# Reading the interface of a minibinder against an Aplysia GRK1-like kinase

The target is rhodopsin kinase GRK1-like from Aplysia californica, possibly a single domain of it: MIVLHCTATAVSLQSLHKKRIYHQDLRPQNILLIDSDVAFISDFGAASLLPEGCDKVDTWAAAPGFRGPEADQEGGPFCPFQLDTYSLAVTMWQVLSSLCPVKNKPLDPLDNIPPQYAALLRNLLLPDPDRRWTLDKFLTEALELHPDLSCLL

The starting minibinder has 67 residues: SRLEYYQEIADKILEARKYKTGEIYPVIVPLPPAPGAKTRRAYRYLIKFEDGKIVTELEPIIVPAPQ

Co-folded model of the target and the binder:
Amino acid sequence: MIVLHCTATAVSLQSLHKKRIYHQDLRPQNILLIDSDVAFISDFGAASLLPEGCDKVDTWAAAPGFRGPEADQEGGPFCPFQLDTYSLAVTMWQVLSSLCPVKNKPLDPLDNIPPQYAALLRNLLLPDPDRRWTLDKFLTEALELHPDLSCLL
Amino acid sequence: SRLEYYQEIADKILEARKYKTGEIYPVIVPLPPAPGAKTRRAYRYLIKFEDGKIVTELEPIIVPAPQ
Repeated sequence: MIVLHCTATAVSLQSLHKKRIYHQDLRPQNILLIDSDVAFISDFGAASLLPEGCDKVDTWAAAPGFRGPEADQEGGPFCPFQLDTYSLAVTMWQVLSSLCPVKNKPLDPLDNIPPQYAALLRNLLLPDPDRRWTLDKFLTEALELHPDLSCLL
Repeated sequence: SRLEYYQEIADKILEARKYKTGEIYPVIVPLPPAPGAKTRRAYRYLIKFEDGKIVTELEPIIVPAPQ
């Protein structure tokens, strides 16, 4: 279930990026999980268009802890798609961590998720945005691990 | 497909921001039906430009399932 939700959210973000829209405010509160069944990206108040011919932006509004390190330590310009990708990865990691279900039997939040999927997510958290995987690379690798998720396309 | 629905959402966000009329732009996102069901759950994604920003809402609805 959780691999399905994380992958579905990544496909959704990829679709926005193909239209050159970046969300700018990805965090768990803005991912709606309806009936524990379907994940939707919401709250597009900060969303913007990257104009044709531009590849960077000068500012970034994401919440503390969800900004890629390049936005915290440098004044720009930034690749907005790689910053969105980082924010999504932090979001997915927090959702995975919050699935530890019982007080008397603490589990590693990733125990129910293939270690190889968790390793893929770490590539979205790389501090250098030029080394950080793109969503395209991540989705290619995730579908190779879980081909049944191709239904999300 | 999910890709097609989010591409439509993206187009409606751009349209809402371009014209700034406050008009509501709906996108219907169907959920998989139960096997053999004649209806299925869906969400109506409502998109508008309001007070200088894009506002979105999800509204649960029921639609016909493919036969």

The binder's first helix lies along target Val11, Ser12, Ser15, Leu16 and Lys19, reaching loop residues Ile21, Phe44 and Leu49. Its sheet covers target Leu32, Ile34 and Phe40, beside the acidic Asp35 and Asp37. No experimental data stand behind these structures or binding outcomes; all are predictions.

Each candidate is compared with the parent sequence, meaning the best design so far. Residues belong to the binder unless identified as the target's.

## 1. Val55→Lys

Introduced into the starting design, Val55→Lys produces a large gain in predicted binding. Neither side chain at this third-strand position steadily touches the target, so direct contacts don't explain the gain. Lysine may simply suit an exposed position better.

Elsewhere, Tyr6 moves its hydrogen bond from the backbone of target Ile41 to that of Ala39 and meets target Val11. Ile9 reaches target Phe40, while Leu3 leaves target Ser15. This candidate becomes the parent sequence.

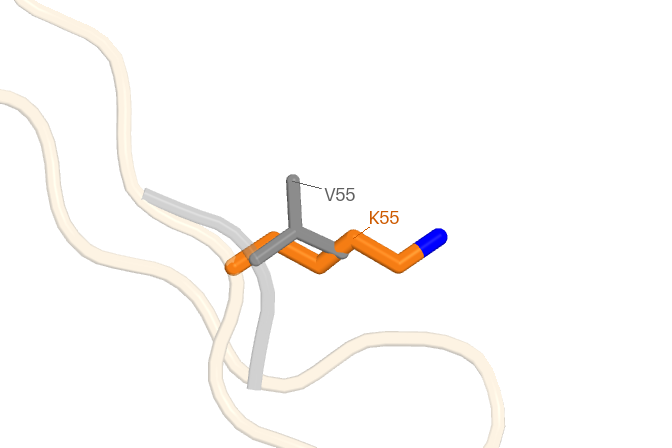
Val55→Lys, with the old side chain gray and the new one orange; target residues, blue in close-ups, are too distant to appear here. In every panel, a dashed line is a polar contact in that particular model; the discussion ignores those that don't recur across predictions.

## 2. Asp11→Tyr

Judged against the parent sequence, Asp11→Tyr confers greatly diminished predicted binding. Asp11, on the helix, forms a salt bridge with target Lys19, and the variant cannot be placed reliably on the target. Tyrosine removes the negative charge and adds a bulky ring, either of which could unsettle the helix beside that lysine.

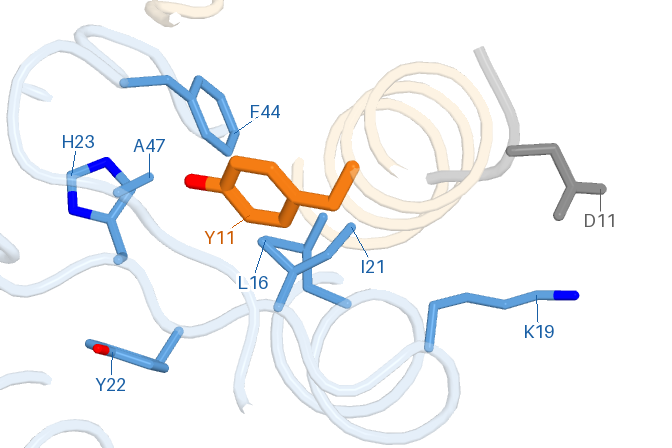
Asp11→Tyr laid onto the parent's pose, with target residues including Leu16, Lys19, Ile21 and Phe44.

## 3. Ala10→Gly

The Ala10→Gly variant, set against the parent sequence, is predicted to be a much weaker binder. The methyl group of Ala10 rests against target Leu16, and without it no convincing complex emerges. Glycine also makes a helix more flexible, so the cost may come from both lost packing and a less stable backbone.

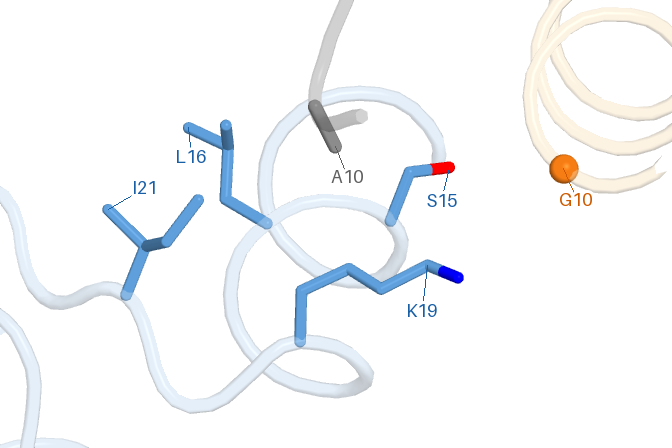
Ala10→Gly overlaid on the parent's pose, beside target Ser15, Leu16, Lys19 and Ile21.

## 4. Gln7→Glu + Lys55→Val

After Gln7→Glu + Lys55→Val, the binder is expected to hold the target far more loosely than the parent sequence does. Gln7, on the helix, only grazes target Ser15, and Lys55 has no lasting partner, yet the variant's placement becomes uncertain. Undoing the earlier beneficial edit is a plausible cause, though this pair alone cannot separate the effects.

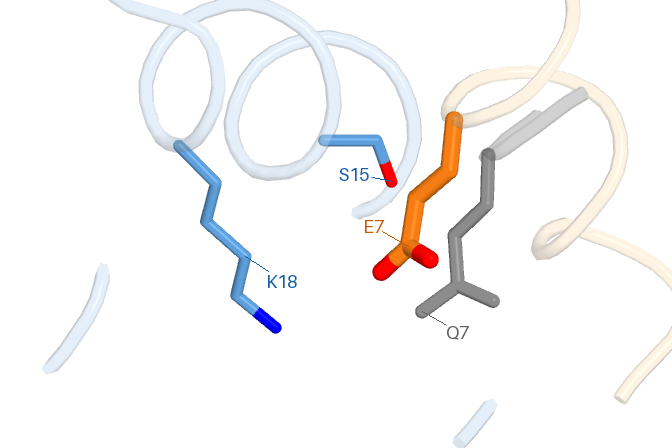
Gln7→Glu near target Ser15 and Lys18.

## 5. Gln7→Glu

Introduced alone into the parent sequence, Gln7→Glu produces essentially no net change in predicted binding. Glutamate brushes target Ser15 just as glutamine does, and loop residue Leu31 loses contact with target Asp35 at no evident cost. This peripheral position tolerates the charge, which points to Lys55→Val as the damaging part of candidate 4. The parent keeps Gln7.

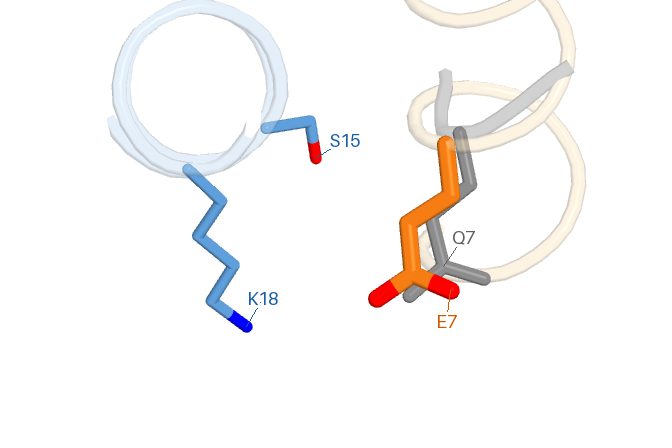
The single edit Gln7→Glu, with target Ser15 and Lys18.

## 6. Leu14→Arg + Tyr43→Asn

Compared with the parent sequence, Leu14→Arg + Tyr43→Asn confers sharply diminished computed binding. On the helix, Leu14 nestles among target Lys19, Ile21 and Leu49; on the second strand, Tyr43 covers target Ile34 and Phe40. The variant has no dependable docking arrangement. Both edits bring strongly polar groups to largely nonpolar patches, and either could be responsible.

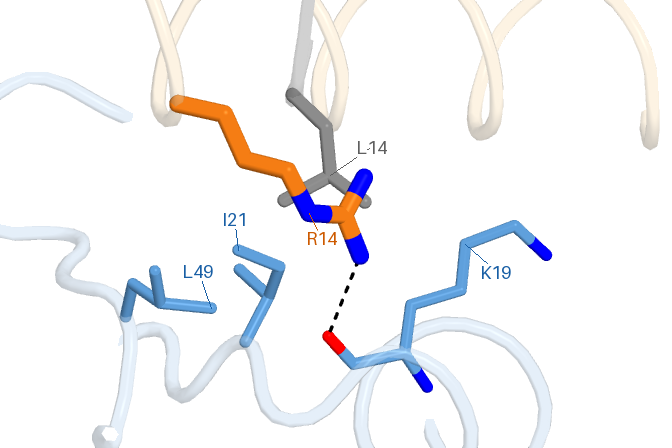
Leu14→Arg among target Lys19, Ile21 and Leu49.

## 7. Arg41→Glu + Lys53→Arg

The Arg41→Glu + Lys53→Arg variant is modelled as a far weaker binder than the parent sequence. In the parent's sheet, Arg41 pairs with target Asp35 and Lys53 lies against target Gly45. How the variant sits is unresolved. Replacing a salt bridge with like charges seems more disruptive than exchanging basic residues, but neither edit is tested alone.

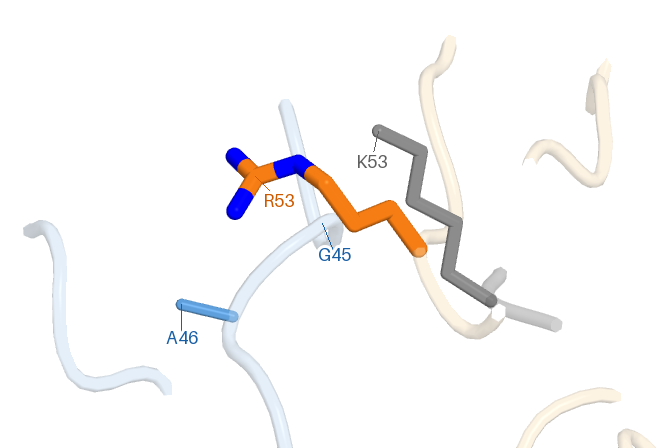
Lys53→Arg beside target Gly45 and Ala46.

## 8. Leu58→Met

After Leu58→Met, the binder's predicted hold is much looser than that of the parent sequence. Leu58, on the third strand, fits against target Leu32 and Phe40. Methionine is also hydrophobic, yet gives no well-defined complex. Shape may be the issue, with a compact, branched side chain suiting this patch better than a long, flexible one.

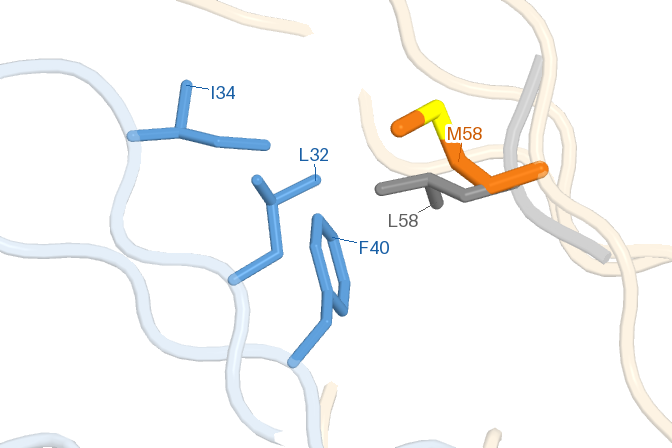
Leu58→Met superimposed on the parent's pose, with target Leu32, Ile34 and Phe40.

## 9. Ser1→Asp + Val29→Ser

Introduced into the parent sequence, Ser1→Asp + Val29→Ser produces a large loss in predicted binding. Ser1 hydrogen-bonds to the backbone of target Leu153, whereas Asp1 finds no stable partner. On the first strand, Val29 leans on target Phe40, but Ser29 merely skims target Ile34. The binder also docks differently. Losing either the terminal bond or the nonpolar cover could contribute.

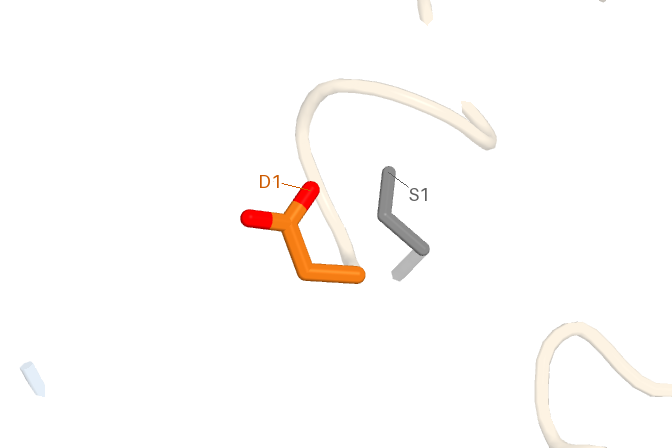
Ser1→Asp, with the old binder laid onto the new pose and no target residue near enough to draw.

## 10. Leu14→Phe + Leu58→Lys

Judged against the parent sequence, Leu14→Phe + Leu58→Lys confers much poorer modelled binding. With no trustworthy complex to inspect, the old contacts are the only guide. Phenylalanine may crowd the space bounded by target Lys19, Ile21 and Leu49, while lysine would bring a charge against target Leu32 and Phe40. Their separate costs are unknown.

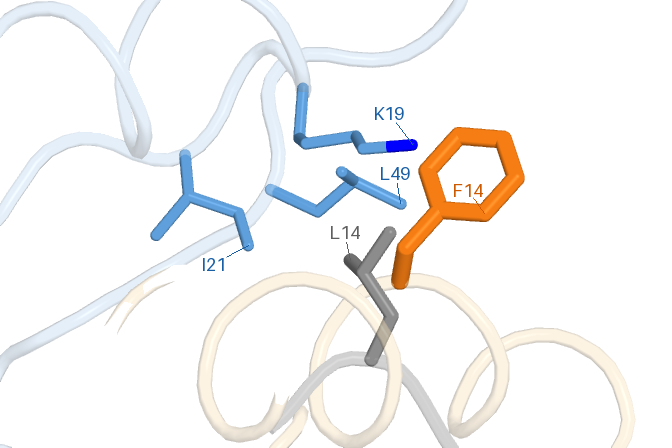
Leu14→Phe next to target Lys19, Ile21 and Leu49.

## 11. Arg2→Tyr + Leu3→Val

The Arg2→Tyr + Leu3→Val variant, set against the parent sequence, is a weaker predicted binder. At the start of the helix, Arg2 forms a salt bridge with target Asp37 and touches target Val38. Tyr2 instead meets target Ala8 and Leu152, with hydrogen bonds to the target backbone at Ala39 and Leu152. Val3 preserves the contact with target Leu153.

Nearby, Tyr6 switches from target Val11 and Ala39 to Phe40 and Ile41, and Ile9 leaves target Phe40. The new contacts apparently fail to repay the lost charge pair or the rearrangement.

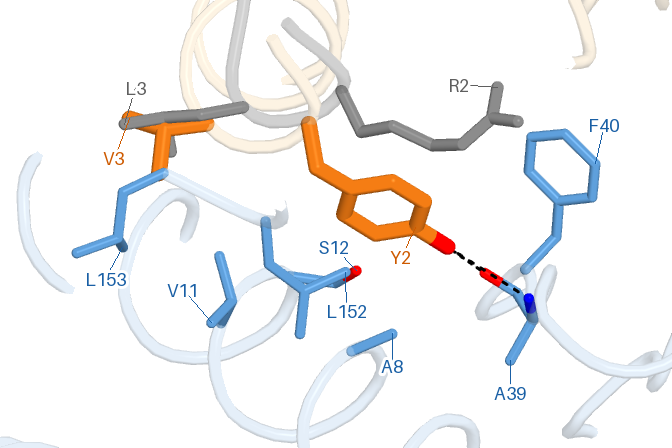
Arg2→Tyr + Leu3→Val, with target residues including Ala8, Ala39, Leu152 and Leu153.

## 12. Leu14→Met

After Leu14→Met, the binder is predicted to hold on more loosely than the parent sequence does. Methionine keeps leucine's neighbours, target Lys19, Ile21 and Leu49, and Arg17 even gains packing against target Ser48. The contacts don't account for the decline. One possibility is that a more flexible side chain costs more to fix in place.

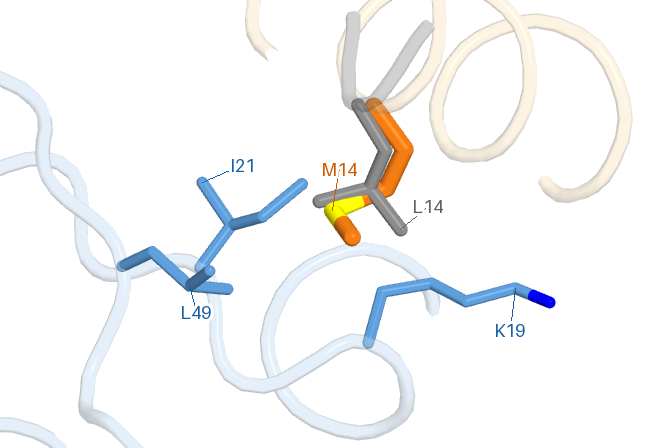
Leu14→Met against target Lys19, Ile21 and Leu49.

## 13. Leu3→Phe + Ile54→Met

Placed in the parent sequence, Leu3→Phe + Ile54→Met produces a steep loss in computed binding. Leu3 ordinarily touches target Leu153, and Ile54, on the third strand, sits against target Phe44. The variant settles into no clear binding mode. Extra bulk on the helix or lost β-branching in the strand could each be at fault.

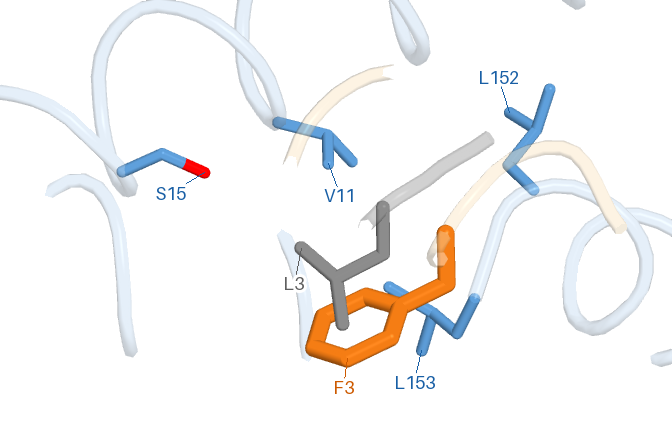
Leu3→Phe laid onto the parent's pose, near target Val11, Ser15, Leu152 and Leu153.

## 14. Thr56→Trp

Relative to the parent sequence, Thr56→Trp confers severely diminished predicted binding. Threonine is small, well suited to a strand, and here tucked against target Phe44. Tryptophan leaves the binder's position in doubt. Its large ring system probably lacks room beside the target loop, however attractive an aromatic pairing might look.

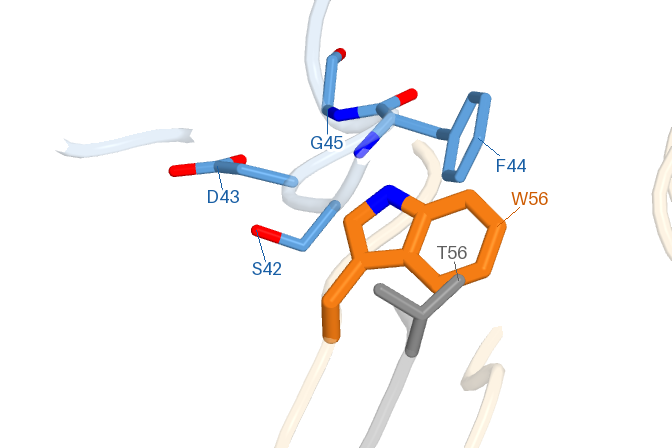
Thr56→Trp alongside target Ser42, Asp43, Phe44 and Gly45.

## 15. Ser1→Arg + Leu58→Tyr

The Ser1→Arg + Leu58→Tyr variant is expected to be a much weaker binder than the parent sequence. The edits put at risk both Ser1's hydrogen bond to target Leu153 and Leu58's fit against target Leu32 and Phe40, and no reliable complex results. A poor fit for tyrosine would agree with the shape sensitivity suggested by candidate 8, but Arg1 may share the blame.

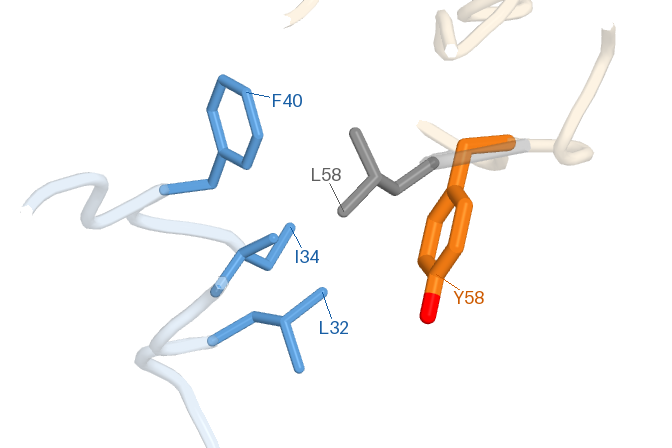
Leu58→Tyr overlaid on the parent's pose, facing target Leu32, Ile34 and Phe40.

## 16. Ile13→Leu + Tyr43→Val

After Ile13→Leu + Tyr43→Val, the modelled grip is far looser than the parent sequence's. Ile13, on the helix, spans target Ile21 and Phe44, while leucine retains only the latter. Val43 still reaches target Ile34 and Phe40, though with a smaller side chain.

The binder shifts, Arg2 loses its salt bridge to target Asp37, and Tyr6 leaves target Val11. Hydrophobic substitutions can apparently disturb distant contacts, although which edit drives this is unclear.

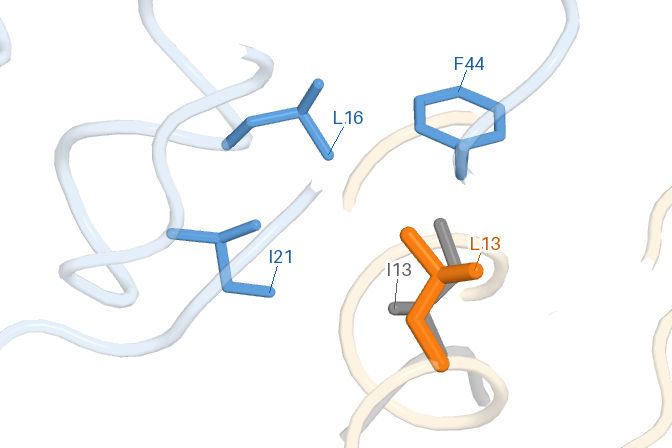
Ile13→Leu with target Leu16, Ile21 and Phe44.

## 17. Arg17→Gln

Introduced into the parent sequence, Arg17→Gln produces a large drop in predicted binding. Arg17, toward the end of the helix, hydrogen-bonds to target Ser48. Glutamine can form hydrogen bonds too, but the variant cannot be docked with any certainty. Its smaller polar side chain may cover too little of this target loop.

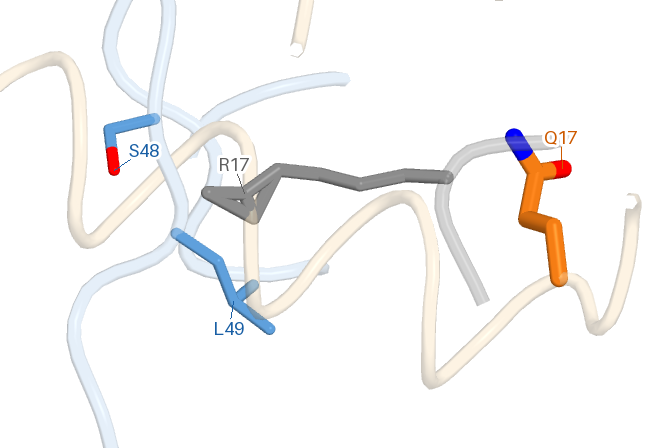
Arg17→Gln superimposed on the parent's pose, beside target Ser48 and Leu49.

## 18. Arg17→Phe + Leu58→Ile

Judged against the parent sequence, Arg17→Phe + Leu58→Ile confers greatly improved predicted binding. Phe17 gives up arginine's hydrogen bond and spreads across target Ile21, Ala47, Ser48 and Leu49. Ile58 maintains the contacts with target Leu32 and Phe40, while Leu31 loses its touch on target Asp35.

The ring plausibly extends the hydrophobic patch formed by Ile13 and Leu14, and isoleucine keeps position 58 compact while favoring a strand. Neither edit is isolated, so the credit belongs to the pair. Both are carried forward.

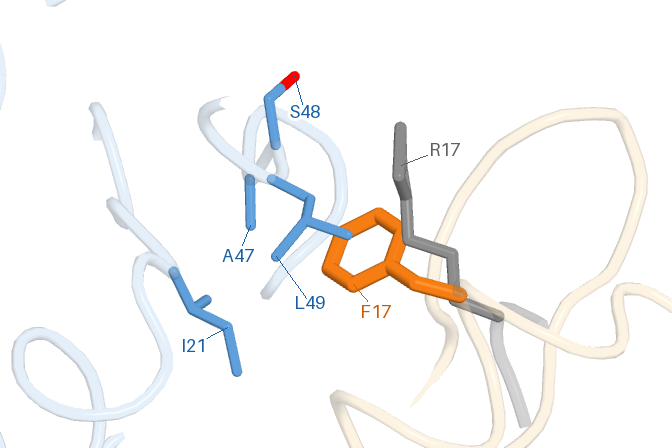
Arg17→Phe with target Ile21, Ala47, Ser48 and Leu49.

## What this target wants from a binder

The best design is candidate 18, which carries Arg17→Phe + Val55→Lys + Leu58→Ile and is predicted to bind far better than the start, with a confidently modelled interface.

Its sequence is: SRLEYYQEIADKILEAFKYKTGEIYPVIVPLPPAPGAKTRRAYRYLIKFEDGKIKTEIEPIIVPAPQ

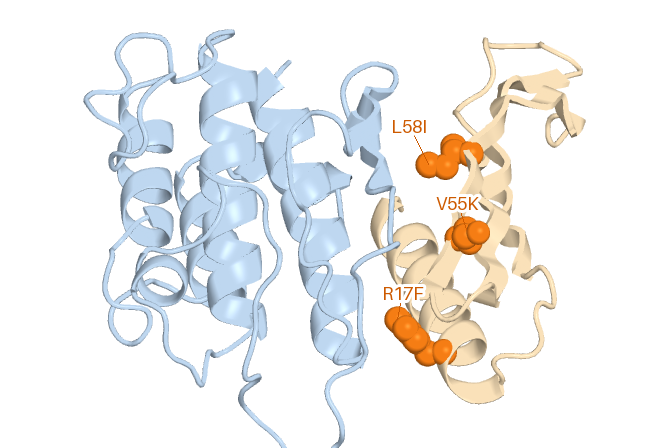
The whole final complex, with the target pale blue, the binder pale orange and the side chains that differ from the start as orange spheres.

The predictions favor a closely fitted hydrophobic face on the helix: alanine at 10 against target Leu16, then isoleucine at 13, leucine at 14 and phenylalanine at 17 over the patch made by target Ile21, Phe44 and Leu49. On the sheet, they favor Val29, Tyr43 and a compact, branched residue at 58 around target Phe40, with Ile54 and a small Thr56 against target Phe44. Several of these preferences rest on paired edits and remain tentative.

Polar contacts frame this core. Asp11 pairs with target Lys19, Arg2 with target Asp37 and Arg41 with target Asp35, while Tyr6 and Tyr45, neither of them edited, hydrogen-bond to the target backbone. Lysine is strongly favored over valine at 55, despite having no steady target contact.

The predictions argue against removing those charge pairs, putting glycine at 10 or glutamine at 17, forcing a large ring into 56, or bringing polar groups onto the nonpolar patches. Even methionine fares worse than leucine at 14 and 58, which suggests that a side chain here needs a matching shape as well as hydrophobicity.